Substitutions in an antibody Fv against a DUF7718 domain-containing protein

The target is a DUF7718 domain-containing protein from Chloroflexota, or possibly one domain of it.

Target sequence: MTEREFLIYLDPETRLCRYRHYHVSDGKEITEFRIQLEVLVKGEWYAVVRYDTAHGTPHRDILHPNGEQTKDWFEGYSVADVLTIGQSDIMENWPSYRDRFIKEMKK

Starting Fv, numbered sequentially along each chain: VH: EVQLQESGAELVRPGTSVKMSCKAAGYTFTDYDIGWVKQRPGHGLEWIGDIDPSNGETNYNEKFKGKATLTADTSSSTAYMQLSSLTSEDSALYYCARRQWKTGPIMDYWGQGTLVTVSA VL: DIVMTQSPASLSASVGETVTITCRASENGPFYLTWYQQKQGKSPQLLVYNRNNRAEGVPSRFSGSGSGTQFSLKINSLQPEDFGSYYCQHIDLFSATFGTGTKLEIK

Here is the predicted structure of the unmutated complex.
């Protein structure tokens, strides 16, 4: 069993948005993961969207500044497939996720 | 300073095997993977496989399964690659590289290469 | 398996010119796309990782971009030390695939 954890800045020039990655593998396949988009707002990091394997079934959490979450379940998908889907979603759509989160924040 | 020192050039006959080494210095050997890469003129770079020195786990390119065997010796901070059943197609420069995970699974430091020449 | 195709295979340019090298993936979206520079007779060196992050010590004239199946390395205002070969690499958690390579020569 191998665990890996790392951070990647999505906007390396400004460093306000980052991808946080965690996974467990058995040497052949990924057995657990947790990936998320984090956004720095007024000195604090917030998780904005997360894909993980908690609760046994891979799912996506849409996170809001008020603490509410929306879950989308990936029934019938493999762990590896959902990891790939989540990575692609975050890589392609992080500016939209950031802008939604910032718009939702109250001053 | 991170350094990967590979063993010297090898001149070998077809049908035999060869074992080359990659000695790591300047970092904690068991904290990073070691990857191996083949380079022939006109063929670019080919990934052979990786080894995690902390537990001995390996991942191989399917093309090199049965050809390459990766091992590591934590007491000497040295990774090894053995190539078996050598043919002229195995004549190449072989690099080891450190695969780091702090910013993703990338190869950040490379050895100088081991030249293998398989001569009939 | 994913195939990574680079273009052009070779390129002649003058010092001071701006050049762009491309890398195409046979399947959607390598997340950890990496670029290496190899000068004649030397080992490859990390240049750009995770698509658009410059490695430590790499000049700002190098920039990576792209998403989906299309990725680019741009070199602004070429310097004499920039001539050599460039390789992209798709990396996933268990494997890696190098691109076909681009040789950049002085005109």

All structures and changes in binding described here are computed, and none is measured.

The first variant is heavy-chain D52K, in CDR-H2, where the aspartate forms a salt bridge with target R4. In the presence of D52K, predicted binding is greatly diminished, and the starting design remains the incumbent. The variant has no reliable pose. Placing a positive charge beside R4 may contribute, at least in this sequence background.

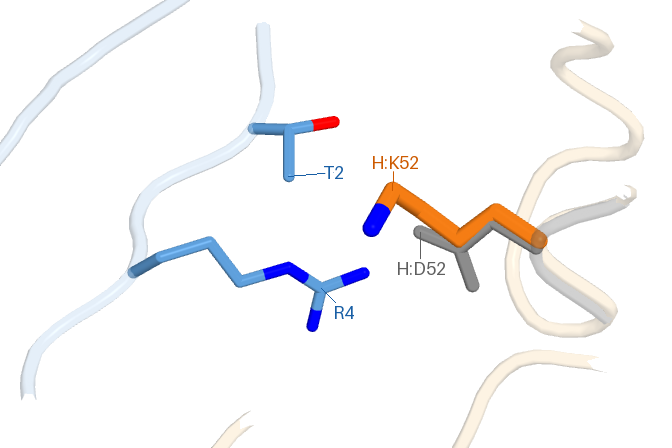
Heavy-chain D52K overlaid on the earlier design's pose near target T2 and R4, with the old side chain gray, the new one orange and target residues blue. These views use one predicted model apiece and draw its polar contacts as dashes; the text follows the consensus of the predictions, so the two can differ.

Light-chain I91Y replaces a CDR-L3 isoleucine that has no persistent target contact. Modeling suggests that the binder gains substantial affinity, and I91Y is carried forward. The tyrosine makes no persistent contact either, but CDR-L1 contacts shift: light-chain P30 now packs against target T84, while light-chain F31 leaves target Y19, Q87 and M91. The larger ring may act indirectly by reshaping neighboring loops, although the contacts do not explain the size of the gain.

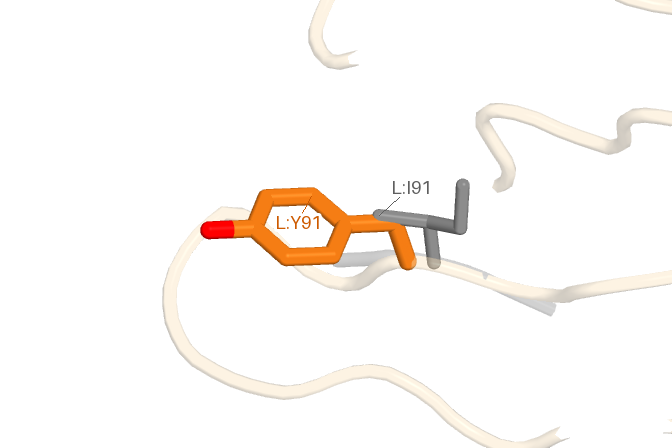
Light-chain I91Y, with no target residue close enough to be drawn.

Heavy-chain T103I alters a CDR-H3 threonine that only grazes target strand residues F6, L7 and I8. With T103I applied, binding is predicted to be sharply reduced, and the substitution is dropped. Isoleucine grazes the same residues, while light-chain Y32 loses its hydrogen bond to target H21 and light-chain L93 loses its packing on target H23. The added bulk or missing hydroxyl may disturb how the loops sit together.

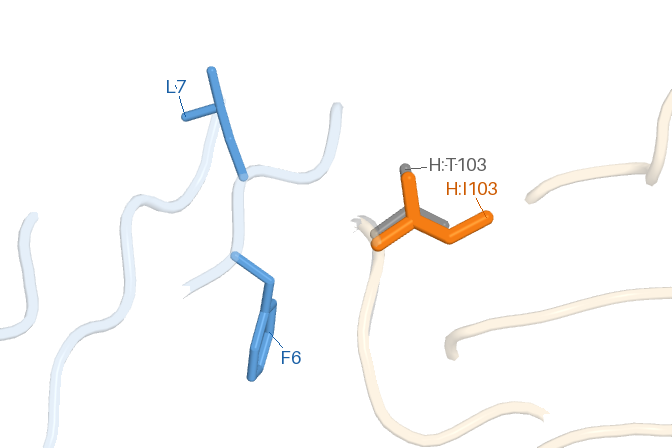
Heavy-chain T103I beside target F6 and L7.

Heavy-chain E57I replaces a CDR-H2 glutamate that hydrogen-bonds to target T2. The E57I form is predicted to perform far worse than the incumbent and is set aside. No dependable complex emerges. Isoleucine cannot accept the hydrogen bond, which probably accounts for part of the loss.

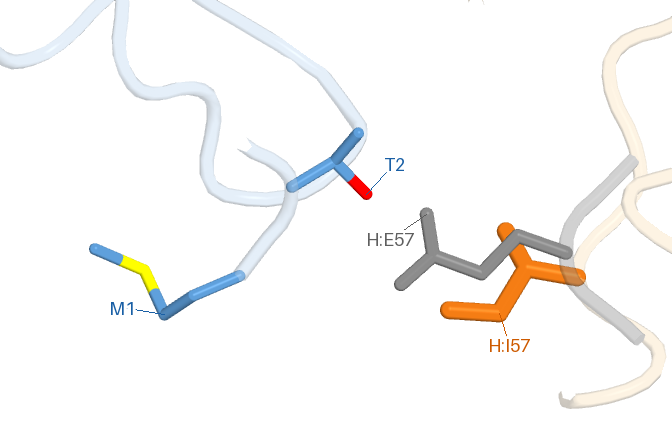
Heavy-chain E57I overlaid on the earlier design's pose near target M1 and T2.

Heavy-chain D33G removes the CDR-H1 side chain that forms another salt bridge with target R4. In the presence of D33G, modeled binding is greatly diminished, so the aspartate stays. The model cannot place the variant with confidence. Glycine offers R4 no counter-charge, which suggests that this salt bridge helps anchor the heavy chain.

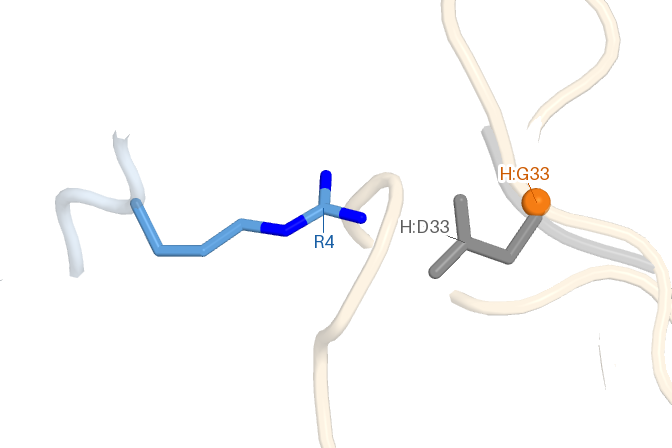
Heavy-chain D33G overlaid on the earlier design's pose near target R4.

Light-chain N53Q lengthens a CDR-L2 residue that hydrogen-bonds to the backbone of target Y9 and packs against target P12. Modeling suggests that the binder loses affinity, and the incumbent stands. Glutamine keeps both contacts. Elsewhere, light-chain F31 regains target M91 and light-chain Y32 hydrogen-bonds to target Y19, while light-chain P30 leaves target T84. The extra methylene may force a less favorable fit, but these mixed changes give no clear cause.

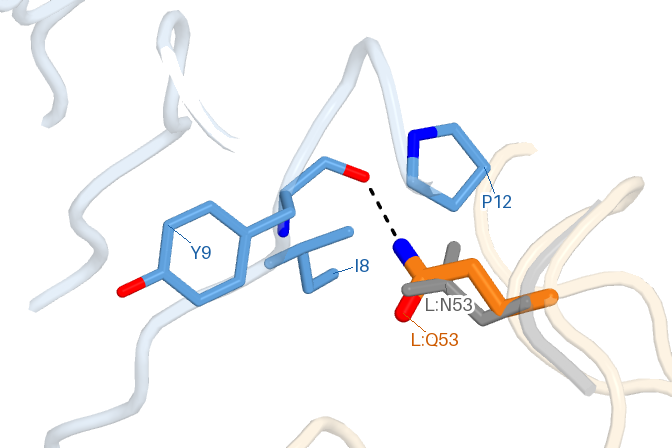
Light-chain N53Q beside target I8, Y9 and P12.

Light-chain F94I changes the CDR-L3 phenylalanine that packs against target S25 and the adjoining loop of G27, K28, E29 and I30. With F94I applied, binding is expected to be severely reduced, and phenylalanine is retained. The variant's placement is uncertain. Isoleucine is also hydrophobic, but it probably cannot cover the surface that a broad, flat ring does.

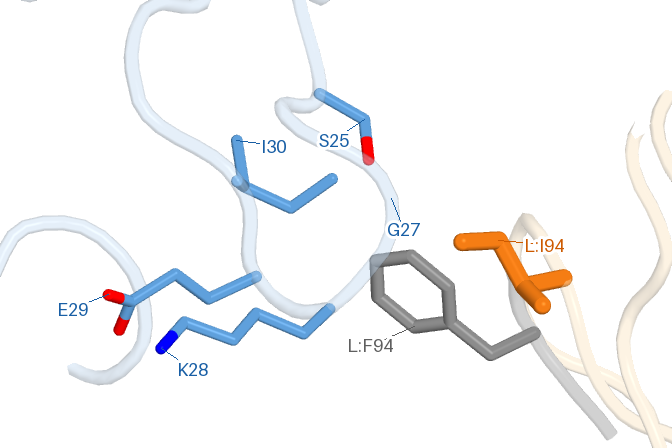
Light-chain F94I overlaid on the earlier design's pose near target S25, G27, K28, E29 and I30.

Heavy-chain D52K is next made in the incumbent carrying light-chain I91Y, where the aspartate still pairs with target R4. This form is predicted to perform better than the incumbent and replaces it. The lysine packs against target T2, although its charge lies close to R4. Light-chain F31 regains target Q87, while light-chain P30 and L93 lose target T84 and I30, respectively.

The two D52K variants differ only by light-chain I91Y, so the predicted effect depends on the background. With that tyrosine present, packing on T2 may outweigh the repulsion, perhaps because heavy-chain D33 still supplies a counter-charge. The contacts do not fully explain the reversal.

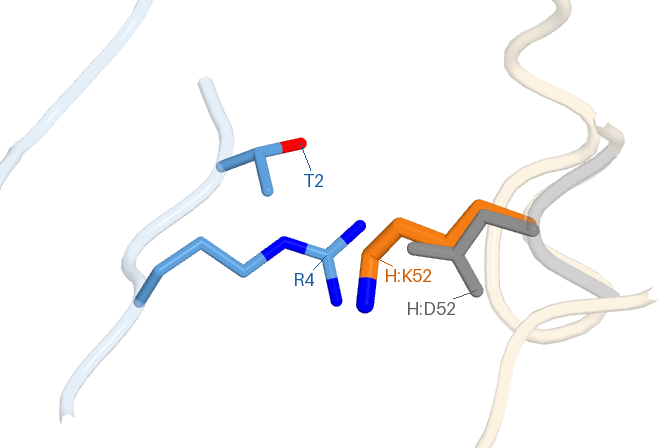
Heavy-chain D52K beside target T2 and R4.

Light-chain F31Q replaces the CDR-L1 ring that packs against Q87 on the target helix. In the presence of F31Q, predicted binding is strongly diminished, and the substitution is discarded. Glutamine makes only marginal contact with Q87. A flexible polar side chain is probably a poor substitute for an aromatic face against this helix.

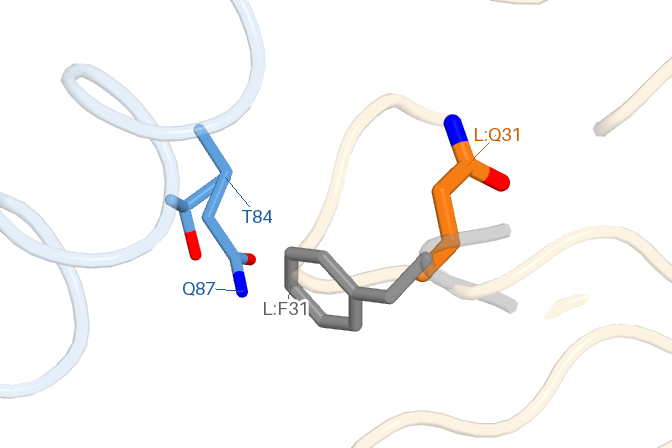
Light-chain F31Q beside target T84 and Q87.

Heavy-chain D33P replaces the aspartate that now forms the only salt bridge with target R4. Modeling suggests a large loss of affinity, and the incumbent is unchanged. No reliable pose is found. Proline may strain the backbone, but the similar result with glycine points to the missing carboxylate as the shared cause.

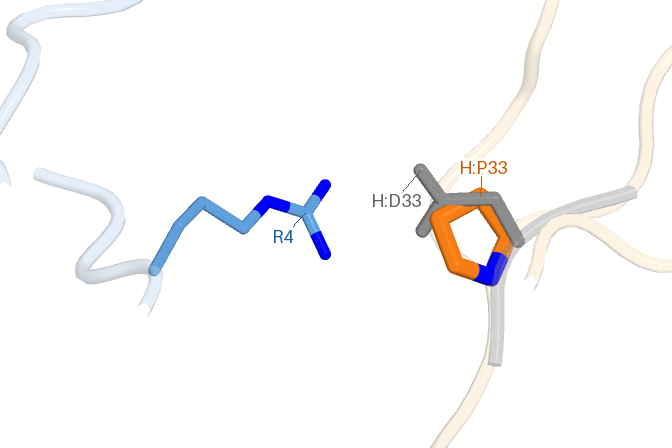
Heavy-chain D33P overlaid on the earlier design's pose near target R4.

Light-chain P30I changes a CDR-L1 proline that has no stable target contact in the incumbent. With P30I applied, binding is predicted to be enhanced, and this variant becomes the incumbent. Isoleucine has no stable contact either, but the adjacent light-chain F31 gains packing on target S88. Releasing the proline's backbone constraint may let the ring settle against the helix.

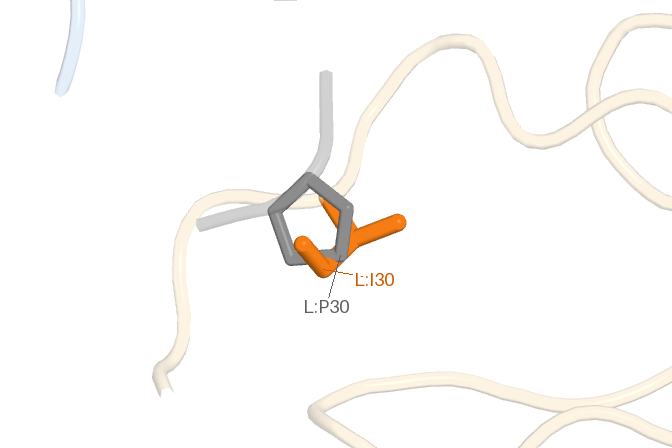
Light-chain P30I, with no target residue near enough to be drawn.

Light-chain F31Y adds a hydroxyl to the ring, which now packs against target T84, Q87, S88 and M91. The F31Y form is predicted to perform on a par with the incumbent and is not adopted. Tyrosine keeps this packing except at T84 and hydrogen-bonds to S88, while heavy-chain W101 picks up target H23. Taken with F31Q, this suggests that the ring matters and the hydroxyl adds little overall.

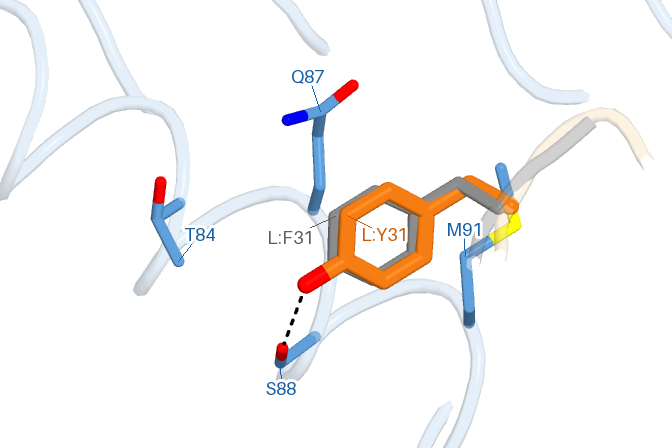
Light-chain F31Y beside target T84, Q87, S88 and M91.

Light-chain R51V shortens a CDR-L2 arginine that only brushes target L10, M91 and W94. In the presence of R51V, predicted binding is essentially unaffected, and the arginine is kept. Valine has no lasting target contact. Neither length nor positive charge seems to contribute much at this peripheral position.

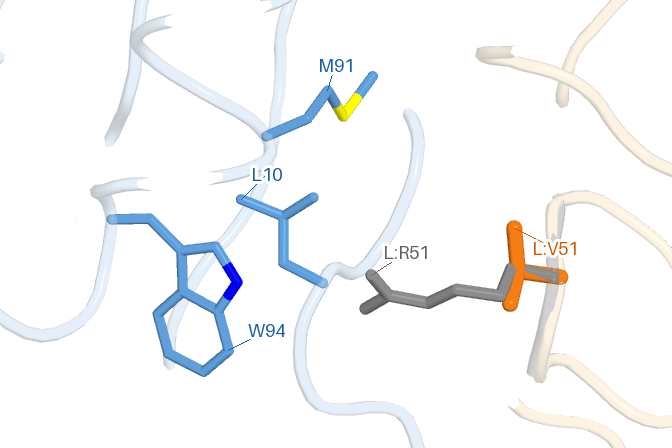
Light-chain R51V near target L10, M91 and W94.

Heavy-chain E57L again replaces the glutamate that hydrogen-bonds to target T2. Modeling suggests that the binder loses affinity, so the glutamate stays. Leucine packs against target G27 instead, heavy-chain N59 hydrogen-bonds to the G27 backbone, and heavy-chain W101 gains target H23. Light-chain F31 trades target T84 and S88 for Y19. As with isoleucine, loss of the polar link to T2 is a likely cause, and the new contacts apparently do not compensate.

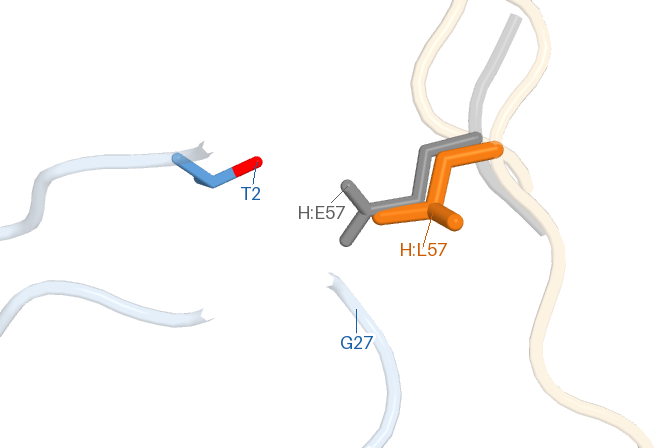
Heavy-chain E57L beside target T2 and G27.

Heavy-chain G104P replaces a CDR-H3 glycine that lightly touches target F6 and I8. With G104P applied, binding is expected to be greatly reduced, and the variant is rejected. Its complex cannot be modeled with confidence. Proline adds bulk and restricts the backbone, either of which could keep the loop from lying along the target strand.

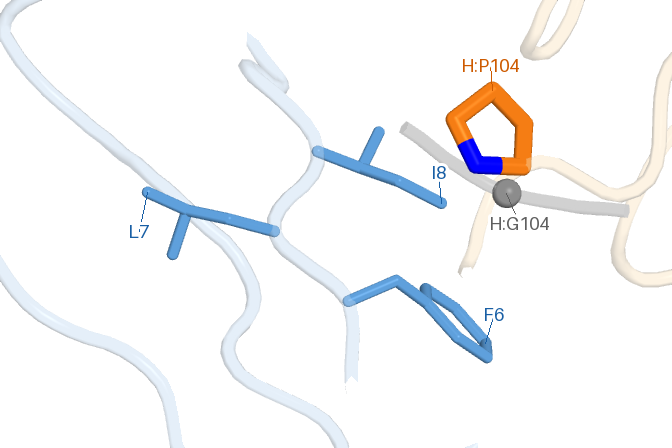
Heavy-chain G104P overlaid on the earlier design's pose near target F6, L7 and I8.

Heavy-chain G104A adds a single methyl group to the same glycine beside target F6 and I8. The G104A form is predicted to perform worse than the incumbent and is not kept. Alanine grazes only F6, while heavy-chain W101 gains packing on target H23 and heavy-chain P105 on target F6. The loss is milder than with proline, consistent with a position that needs glycine's small size or backbone freedom.

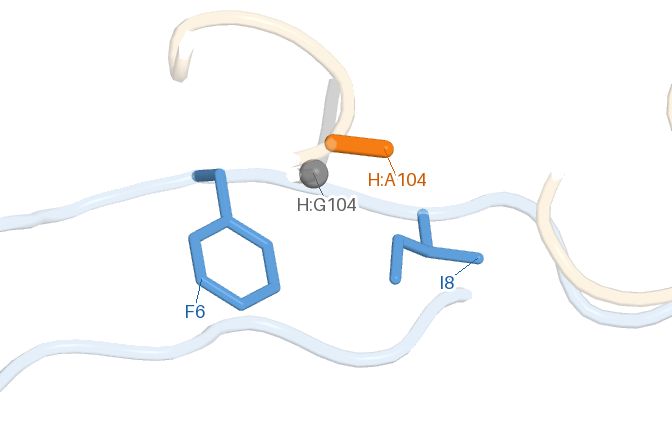
Heavy-chain G104A beside target F6 and I8.

The best design overall carries heavy-chain D52K and light-chain P30I+I91Y. It is predicted to bind far better than the starting Fv, and its interface is modeled with confidence.

Final sequence: VH: EVQLQESGAELVRPGTSVKMSCKAAGYTFTDYDIGWVKQRPGHGLEWIGDIKPSNGETNYNEKFKGKATLTADTSSSTAYMQLSSLTSEDSALYYCARRQWKTGPIMDYWGQGTLVTVSA VL: DIVMTQSPASLSASVGETVTITCRASENGIFYLTWYQQKQGKSPQLLVYNRNNRAEGVPSRFSGSGSGTQFSLKINSLQPEDFGSYYCQHYDLFSATFGTGTKLEIK

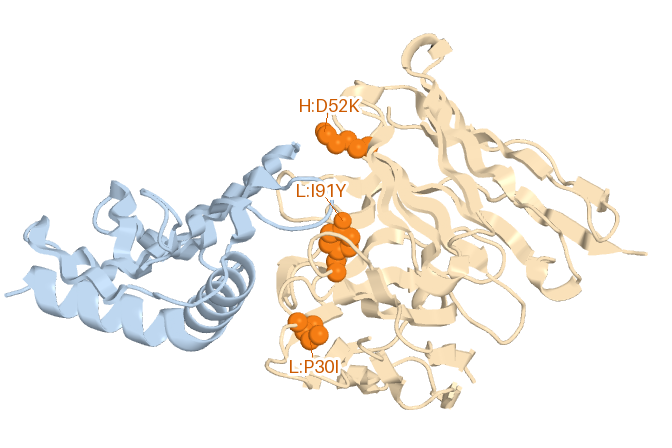
The whole final complex, with the target pale blue, the binder pale orange and the side chains that differ from the start as orange spheres.

Against this target, the predictions favor polar partners on the N-terminal strand: an acid at heavy-chain 33 for target R4 and a hydrogen-bonding glutamate at heavy-chain 57 for target T2. They also favor aromatic rings at light-chain 94, against target S25 to I30, and at light-chain 31, where phenylalanine or tyrosine suits the target helix around Q87. Asparagine is preferred to glutamine at light-chain 53, against the target Y9 backbone. Heavy-chain N55, W101 and K102 and light-chain Y32, N50, N52, R54 and L93 complete the modeled interface but are not varied.

Away from direct contact, the predictions favor tyrosine at light-chain 91 and isoleucine at light-chain 30, and lysine at heavy-chain 52 helps only with that tyrosine present. They disfavor removing the acid at heavy-chain 33, placing aliphatic residues at heavy-chain 57, giving up either aromatic ring, and enlarging heavy-chain T103 or G104 beside the target strand.